# Substitutions in a minibinder against a DUF985 domain-containing protein

The target was a DUF985 domain-containing protein.

Target sequence: MLLYNVYLATAAALLGLSTAARSQSPSTAVDQRSAQDVVQQLQLAPNPEKGYYIQTFEDPARVNNRSVSTAIYYLLEGSAGQSVWHRLLDAAEVWHYYAGAPLTLSLSLDDGNPVVRHVLGPDIFCNQRPQVVIPSGTWQSAHSLGSWTLVGTTVAPGFIENGTVLADPGWQPRGA

Starting minibinder sequence: MPPFSSEKFKAVARLYARAVRRDPDDPEVRRLLRELKALYLAVPEGDREFYLRLFIYYAGDEAAGMRALAQFLR

Predicted starting complex, target first:
């Protein structure tokens, strides 16, 4: 369990009281909900790269005192623009589309070659992919193509802060 | 005045977060918060949301981070 997620979860009386014990209203489809509705429902916290996240899984299995995998929910609003570039130094990250608008995922090695872009989304018949792999050491940035996009990401070996480089705001790799 | 340093902000924010978790009444907590506020005032206006989100992230406690943020912005 992530330390800061435990702290955020202690303020989560809203979820424990509102969803587990009460009768349910007729459901509104998730992609008809506002970003704020989703953030509150999933107890997401602000992410420095923009958007909101919560770690949902940290594998208790460990190698060299590091979890073998971690997973998060991540939400990005289109109005936030392009997320801040970051890379994982020694782990791959897999993005999984869950809901909302499609999202452009931009990849770069910061080597002068043009940015490679994939559309993360459910329409496998229109050049979208519901799953995109970010290789270890690759710079990544995201931009939602509508009001918001909800994804999951998995990182293996598990996420560690000192294994991550978060660029300064406004930085772009060569070739962008 | 030296230009804003992102690395200095991150270093001080991490030290603040650790100090608060260890002992919130330690005089070091107040000293680090003052240093962090000074660094934040040098942040370019368009980047301020990024550094506030970083501060919340390092604090590891949204409620404590939001209270510090309110004090920080005043």
């Amino acid at each position: 369990m992530l330390l800061y997620n435990v702290y955020l979860a202690t303020a989560a009386a809203l979820l424990g009281l509102s969803t587990a014990a009460r009768s349910q209203s007729p459901s509104t489809a998730v992609d008809q909900r506002s970003a704020q509705d989703v953030v509150q429902q999933l107890q997401l916290a602000p992410n420095p790269e923009k958007g909101y996240y919560i770690q949902t899984f940290e594998d208790p299995a460990r190698v060299n005192n590091r979890s073998v995998s971690t997973a998060i929910y991540y939400l990005l609003e289109g109005s936030a623009g392009q997320s801040v570039w970051h890379r994982l130094l020694d782990a791959a990250e897999v993005w999984h589309y869950y809901a909302g608008a499609p999202l452009t995922l931009s990849l770069s090695l910061d080597d002068g070659n043009p940015v490679v872009r994939h559309v993360l989304g459910p329409d496998i018949f229109c050049n979208q992919r519901p799953q995109v792999v970010i290789p270890s050491g690759t710079w990544q940035s995201a931009h939602s193509l509508g009001s918001w996009t909800l994804v999951g990401t998995t990182v293996a070996p598990g996420f560690i802060e000192n294994g991550t480089v978060l660029a300064d705001p406004g930085w772009q790799p060569r070739g962008a | 005045m030296p230009p804003f340093s992102s690395e200095k902000f991150k270093a001080v924010a991490r030290l603040y977060a650790r100090a608060v978790r260890r002992d919130p009444d330690d005089p070091e907590v107040r000293r680090l918060l003052r240093e962090l506020k000074a660094l934040y005032l040098a942040v370019p206006e368009g980047d301020r949301e990024f550094y506030l989100r970083l501060f919340i992230y390092y604090a590891g406690d949204e409620a404590a981070g939001m209270r510090a943020l309110a004090q920080f912005l005043r």

All structures and binding outcomes described here were predicted computationally, and none was measured.

## F50L/R53M

Both substitutions lay in binder helix 3. Phe50 had packed against target Pro48, Val84, Leu166 and Pro169, while Arg53 had rested on target Pro46 and Asn47 and hydrogen-bonded to the backbone of Asn47 and Gly51. The binding prediction for F50L/R53M was a large loss relative to the starting sequence, which remained the working design. The variant could not be placed reliably on the target. Leucine offers less packing surface and methionine cannot donate arginine's hydrogen bonds, so either change may have contributed.

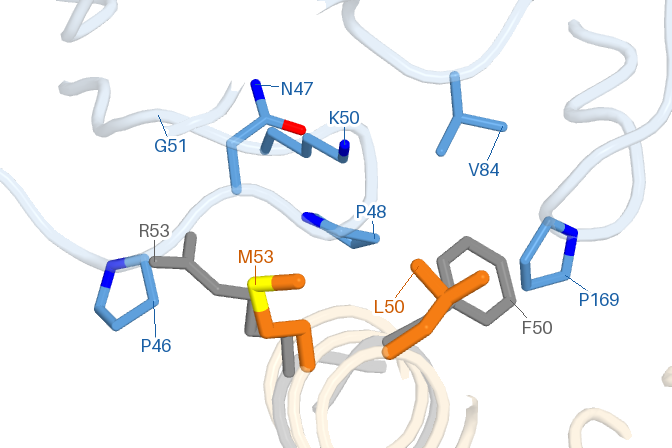
F50L/R53M overlaid on the earlier pose near target Pro46, Asn47, Pro48, Gly51, Val84 and Pro169, with old side chains gray, new ones orange and target residues blue. These views use one predicted model apiece and draw its polar contacts as dashes; only those that persist from model to model count as bonds in the text.

## D47P/Y57R

In binder helix 3, Asp47 had touched target Pro169, and Tyr57 had lain against target Pro48 and Tyr53. With D47P/Y57R in place, the target was predicted to be engaged less well than by the working design. No dependable binding arrangement emerged. Proline may have disturbed the local backbone, or arginine may have been poorly suited to a patch formed by rings.

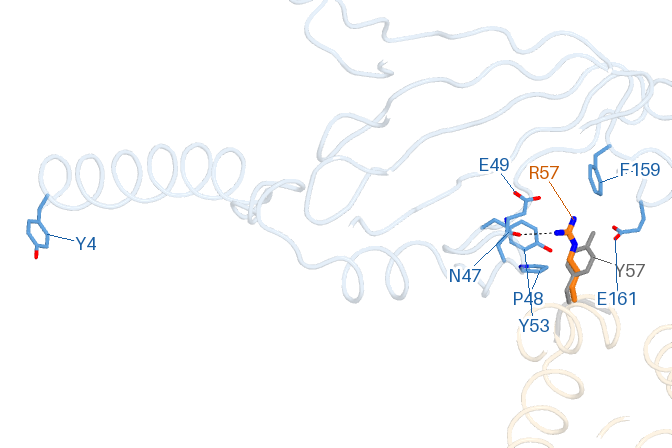
Y57R with target residues including Pro48, Tyr53 and Phe159.

## F50W/A59I

This variant enlarged two residues of binder helix 3: Phe50, seated among target Pro48, Val84, Leu166 and Pro169, and Ala59, which had no consistent target contact. In the model, F50W/A59I seemed to hurt binding severely. The binder's position became uncertain. Crowding by tryptophan was plausible, although the pair did not separate its effect from that of isoleucine.

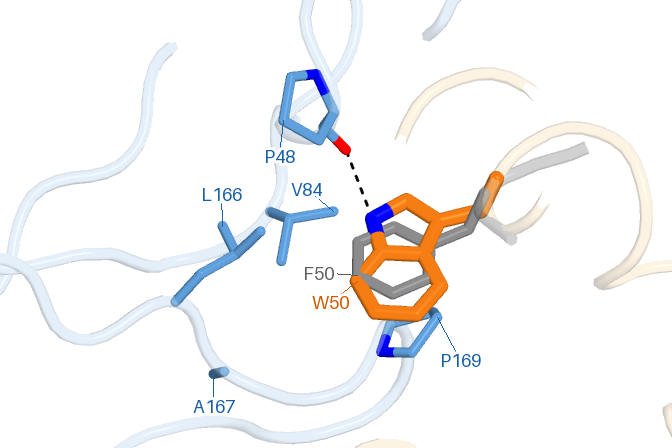
F50W with target Pro48, Val84, Leu166, Ala167 and Pro169.

## F50Y/L54K

Binder Phe50 and Leu54, one helical turn apart, had both contacted target Pro48. What F50Y/L54K produced was much weaker predicted binding. The modelled complex was too uncertain for contacts to be assigned. Both substitutions brought polar groups to a nonpolar surface, where shielding a hydroxyl or a charge from water would probably be costly.

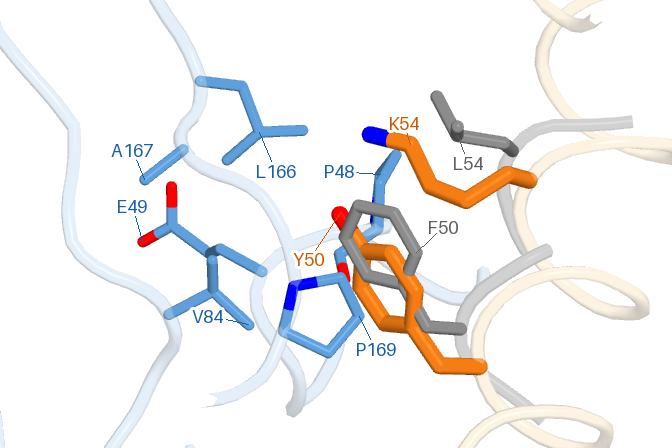
F50Y/L54K overlaid on the earlier pose near target Pro48, Val84, Leu166 and Pro169.

## K10R/Y57F

Lys10 in binder helix 1 had hydrogen-bonded to the backbone of target Leu166, and Tyr57 in helix 3 had packed against target Pro48 and Tyr53. The binding prediction for K10R/Y57F was a gain, and the variant became the working design.

Arg10 kept the bond to target Leu166, added one to the Ala167 backbone and formed a salt bridge with Asp168. Phe57 retained the tyrosine's partners and also reached target Phe159. Arginine's branched, charged head can serve several acceptors at once, and a ring without a hydroxyl may sit more easily in a nonpolar patch. Neither substitution was tested alone, so the gain belonged to the pair.

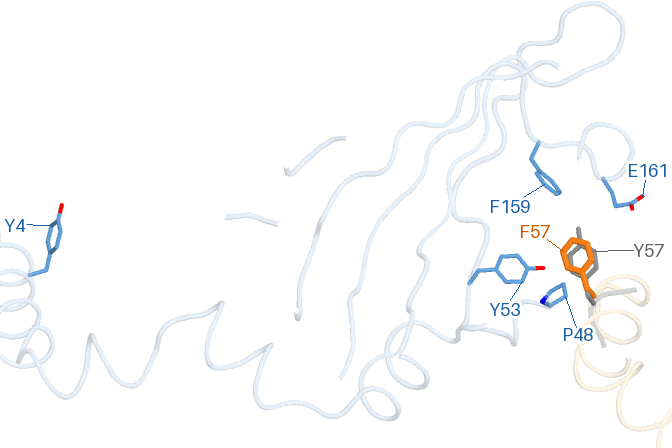
Y57F with target residues including Pro48, Tyr53 and Phe159.

## R14Y/L54F

Arg14 in binder helix 1 had lain against target Glu161 in a salt bridge, and Leu54 in helix 3 had touched target Pro48. With R14Y/L54F in place, modelled engagement of the target was far poorer than with the working design. Tyr14 found no lasting partner, Phe54 contacted target Leu166 instead of Pro48, and binder Glu62 lost a contact with target Pro46. Removal of the charge pair and rearranged packing were both possible causes.

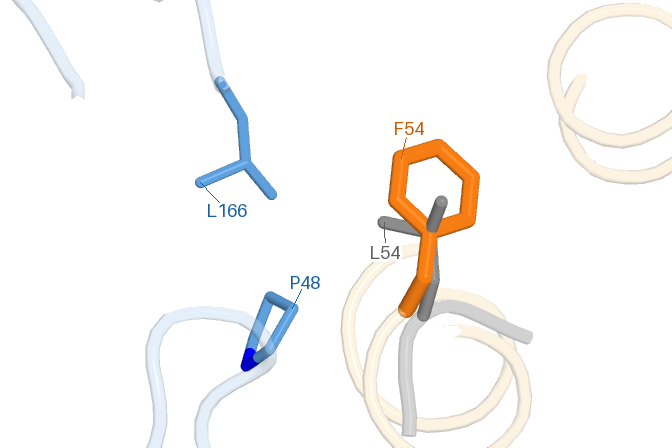
L54F with target Pro48 and Leu166.

## F50W

Here tryptophan alone was introduced, replacing the binder phenylalanine that contacted target Pro48, Val84, Leu166 and Pro169. F50W appeared to impair predicted binding greatly. No trustworthy placement was obtained. The substitution was therefore damaging without A59I, probably because the fused rings were too large for the space that phenylalanine filled.

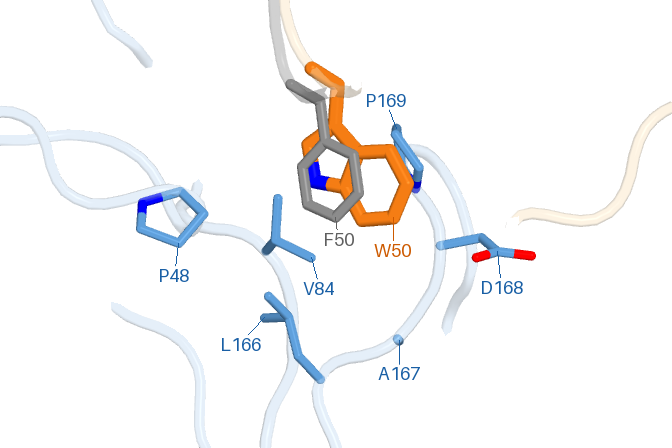
F50W overlaid on the earlier pose near target Pro48, Val84, Leu166 and Pro169.

## R14Y

This variant replaced binder Arg14, the salt-bridge partner of target Glu161, and left binder Leu54 intact. What R14Y produced was far weaker computed binding. Tyr14 only grazed target Glu161 and Asn162, and binder Glu62 again parted from target Pro46. The substitution thus sufficed for a large loss, most likely because a neutral ring could not reproduce arginine's pairing with the carboxylate.

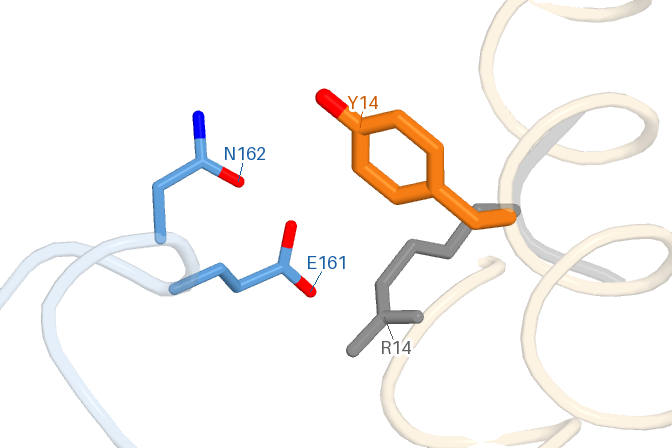
R14Y with target Glu161 and Asn162.

## S6Y/F57M

Ser6 in binder helix 1 had hydrogen-bonded to target Asp168, and Phe57 in helix 3 had packed against target Pro48, Tyr53 and Phe159. The binding prediction for S6Y/F57M was a heavy loss. The model left the binder's orientation unresolved. Tyrosine may have been too long to preserve serine's close polar contact, and flexible methionine may have been a poor replacement for a flat ring.

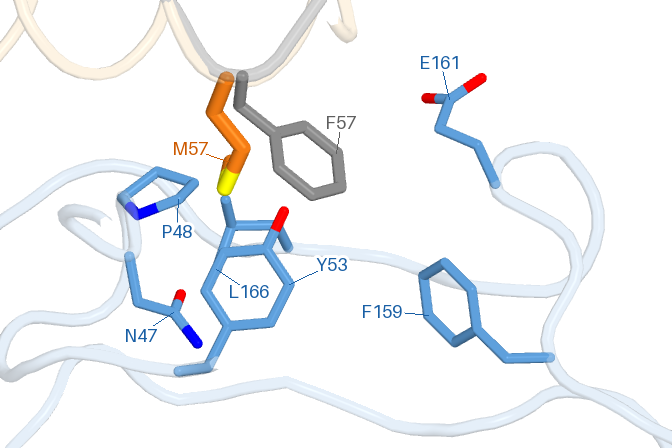
F57M overlaid on the earlier pose near target Pro48, Tyr53 and Phe159.

## R14A/F57G

Binder Arg14 had paired with target Glu161, and binder Phe57 had covered target Pro48, Tyr53 and Phe159. With R14A/F57G in place, the target was predicted to be held much less well than by the working design. Neither new residue maintained a target contact, and binder Glu62 no longer met target Pro46. The loss presumably reflected the missing side chains, with glycine perhaps also destabilizing helix 3.

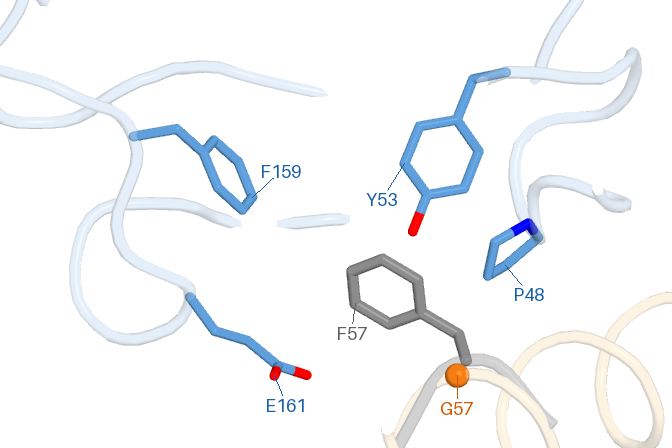
F57G with target Pro48, Tyr53, Phe159 and Glu161.

## F50Y

This substitution added only a hydroxyl to the binder ring lying among target Pro48, Val84, Leu166 and Pro169. By the computed assessment, F50Y seemed to harm binding badly. The variant had no well-defined position on the target, even with binder Leu54 retained. The site apparently lacked either the room or a hydrogen-bond partner for an oxygen at the ring's tip.

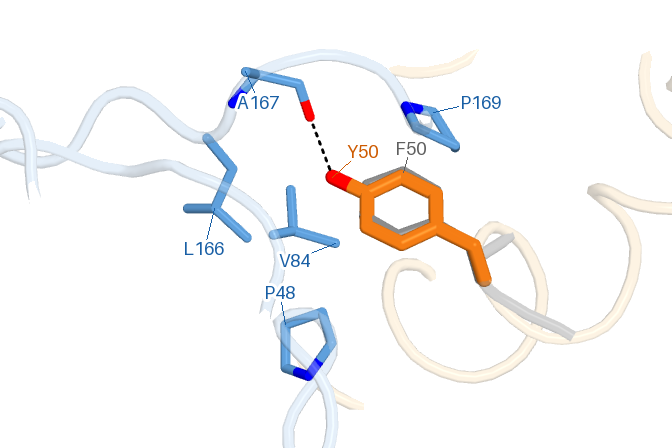
F50Y with target Pro48, Val84, Leu166, Ala167 and Pro169.

## R14K/Y58D

Binder Arg14 and Tyr58 had converged on target Glu161 from helices 1 and 3, providing a salt bridge and packing. R14K/Y58D yielded much weaker predicted binding. Neither replacement engaged the target consistently, the binder shifted, and its Arg10 lost the bonds to target Leu166, Ala167 and Asp168. Lysine kept the positive charge but may have lacked arginine's reach, while Asp58 may have been repelled by target Glu161.

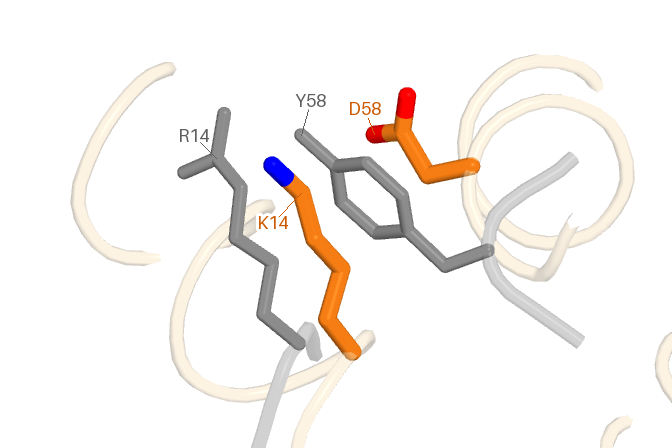
R14K/Y58D, with the earlier binder overlaid on the variant's pose.

## E62P

Glu62 in binder helix 4 had rested against target Pro46. The binding prediction for E62P was a gain, and the substitution joined K10R/Y57F in the working design. Pro62 packed against target Ala45 instead. This small exchange of contacts did not by itself explain the result. Proline is often well accommodated at the beginning of a helix, and its rigidity may have helped to position helix 4.

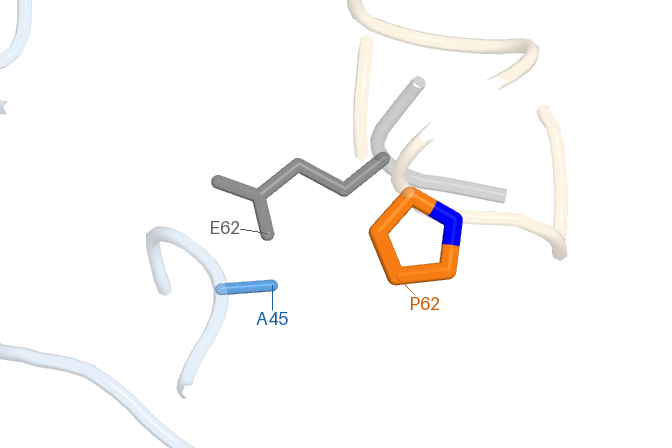
E62P near target Ala45, with the earlier binder overlaid on the variant's pose.

## R53F/A70F

Arg53 in binder helix 3 had lain along target Pro46, Asn47 and Pro48 and bonded to the backbone of Asn47 and Gly51. Ala70 in binder helix 4 had touched target Tyr7 and Leu8. With R53F/A70F in place, predicted engagement fell far below that of the working design.

Phe53 still contacted target Pro46 and Pro48 but lacked the hydrogen bonds, and Phe70 had no stable partner. The binder moved, its Tyr51 gaining a hydrogen bond to target Asp168 and its Pro62 leaving target Ala45. Lost backbone bonds, excess bulk at position 70, or both could have been responsible.

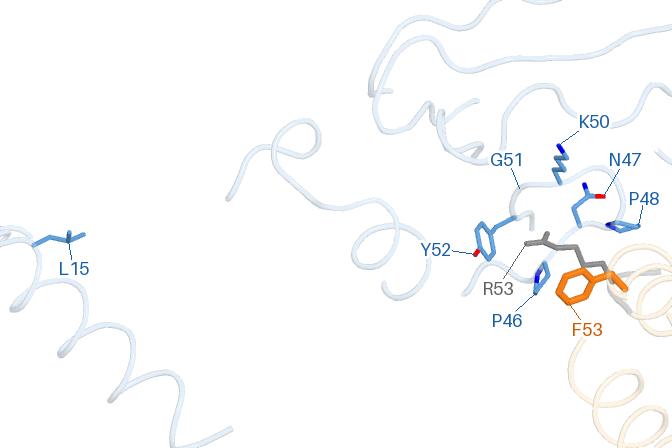
R53F with target residues including Pro46, Asn47, Pro48 and Gly51.

## Y51A

Tyr51 in binder helix 3 had packed against target Pro169. In the model, Y51A seemed to weaken binding sharply. Ala51 made no persistent target contact. New packing appeared elsewhere, between binder Arg53, Ile56 and Phe57 and target Lys50, Pro46 and Glu161, respectively, but did not compensate. Aromatic rings stack favorably on proline, and this interaction was probably worth more than those gained.

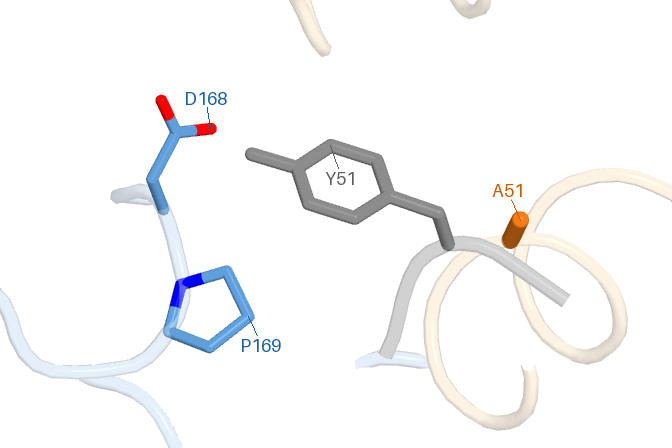
Y51A with target Asp168 and Pro169.

## R10F

Binder Arg10 had bonded to the backbone of target Leu166 and Ala167 and paired with Asp168. What R10F produced was a steep drop in predicted binding. The binder could not be located with confidence. Phenylalanine's side chain has neither charge nor hydrogen-bond donors, which likely made it unsuitable for this stretch of carbonyl and carboxylate oxygens.

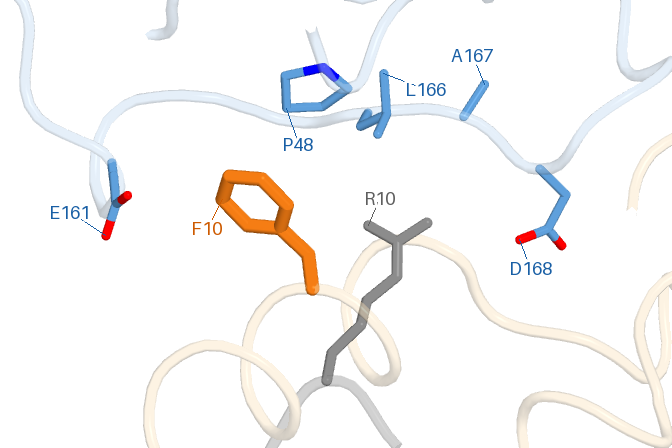
R10F with target residues including Leu166, Ala167 and Asp168.

## R74V

Arg74, the binder's C-terminal residue, had touched target Tyr7 from just beyond helix 4. The binding prediction for R74V was essentially no change, and the working design kept its arginine. Val74 did not hold a target contact, suggesting that the interaction at this probably mobile chain end contributed little.

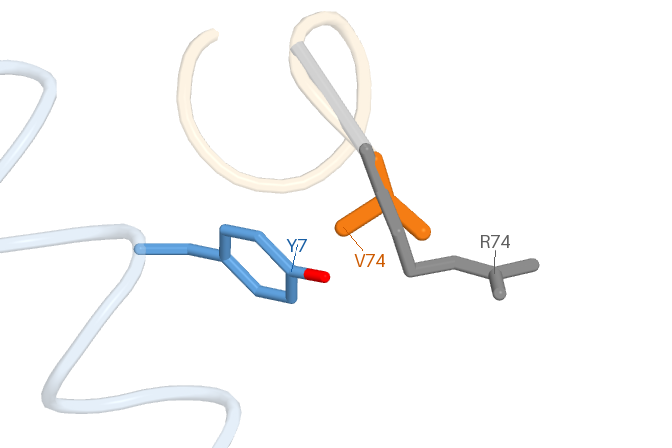
R74V with target Tyr7.

## R10F/F50I

Binder Arg10 had made polar contacts with target Leu166, Ala167 and Asp168, and binder Phe50 had packed among target Pro48, Val84, Leu166 and Pro169. With R10F/F50I in place, the target was predicted to be bound far more weakly than by the working design. No reliable complex was obtained. Branched isoleucine may have filled the ring's site poorly, but R10F alone had already caused a large loss, so the effect of F50I remained undetermined.

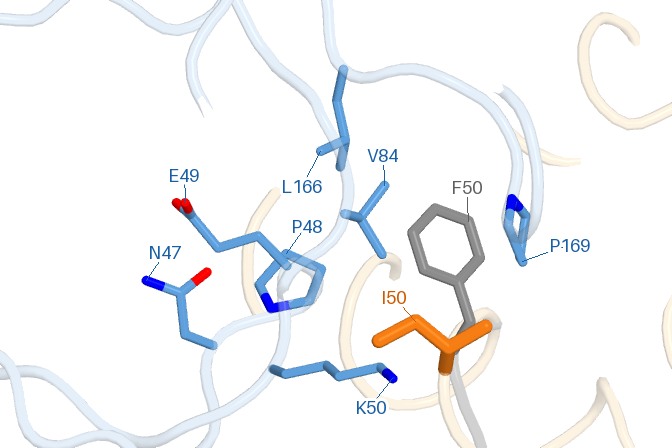
F50I overlaid on the earlier pose near target Pro48, Val84, Leu166 and Pro169.

## K10R/Y57F/E62P

The best design overall carried K10R/Y57F/E62P. It was predicted to bind far better than the starting design, and its interface was modelled with confidence.

Final sequence: MPPFSSEKFRAVARLYARAVRRDPDDPEVRRLLRELKALYLAVPEGDREFYLRLFIFYAGDPAAGMRALAQFLR

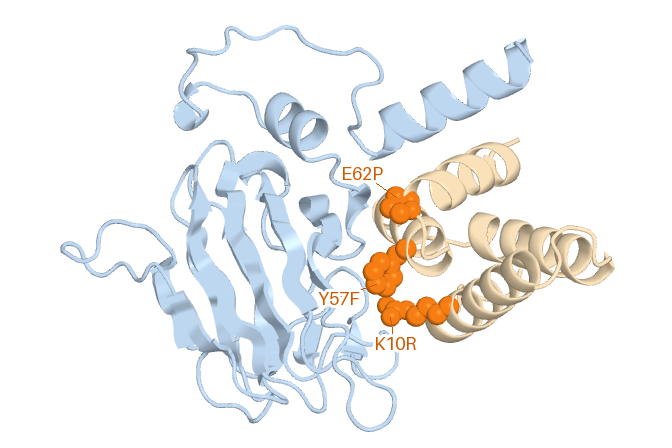
The whole final complex, with the target pale blue, the binder pale orange and the K10R/Y57F/E62P side chains as orange spheres.

## Side chains favored by the predictions

The predictions favored a nonpolar face on binder helix 3, fitted around target Pro48 and Pro169. Position 50 called for phenylalanine, since tyrosine and tryptophan each caused a large predicted loss alone. Binder Tyr51 supplied a ring against target Pro169 that alanine could not replace. Binder Leu54 and Phe57 continued this face, the latter also meeting target Tyr53 and Phe159, although both positions were varied only in pairs.

Around this core, the predictions favored arginine wherever the target presented acids or backbone carbonyls. Binder Arg10 engaged target Leu166 through Asp168, and binder Arg14 paired with target Glu161; an aromatic replacement at either position was sufficient for a large predicted loss. Binder Arg53, bonded to target Asn47 and Gly51, was supported only by paired substitutions, as were binder Ser6, Asp47 and Tyr58.

In binder helix 4, proline was preferred to glutamate at position 62. Binder Met66, Leu69, Ala70 and Leu73 formed a further nonpolar surface against target Tyr7, Leu8, Ala11, Ala12 and Leu17, though none was varied alone, and terminal position 74 tolerated valine. Overall, the predictions argued against adding bulk or polarity at binder position 50, stripping rings from helix 3, or replacing the arginines that bonded to the target's acids and backbone.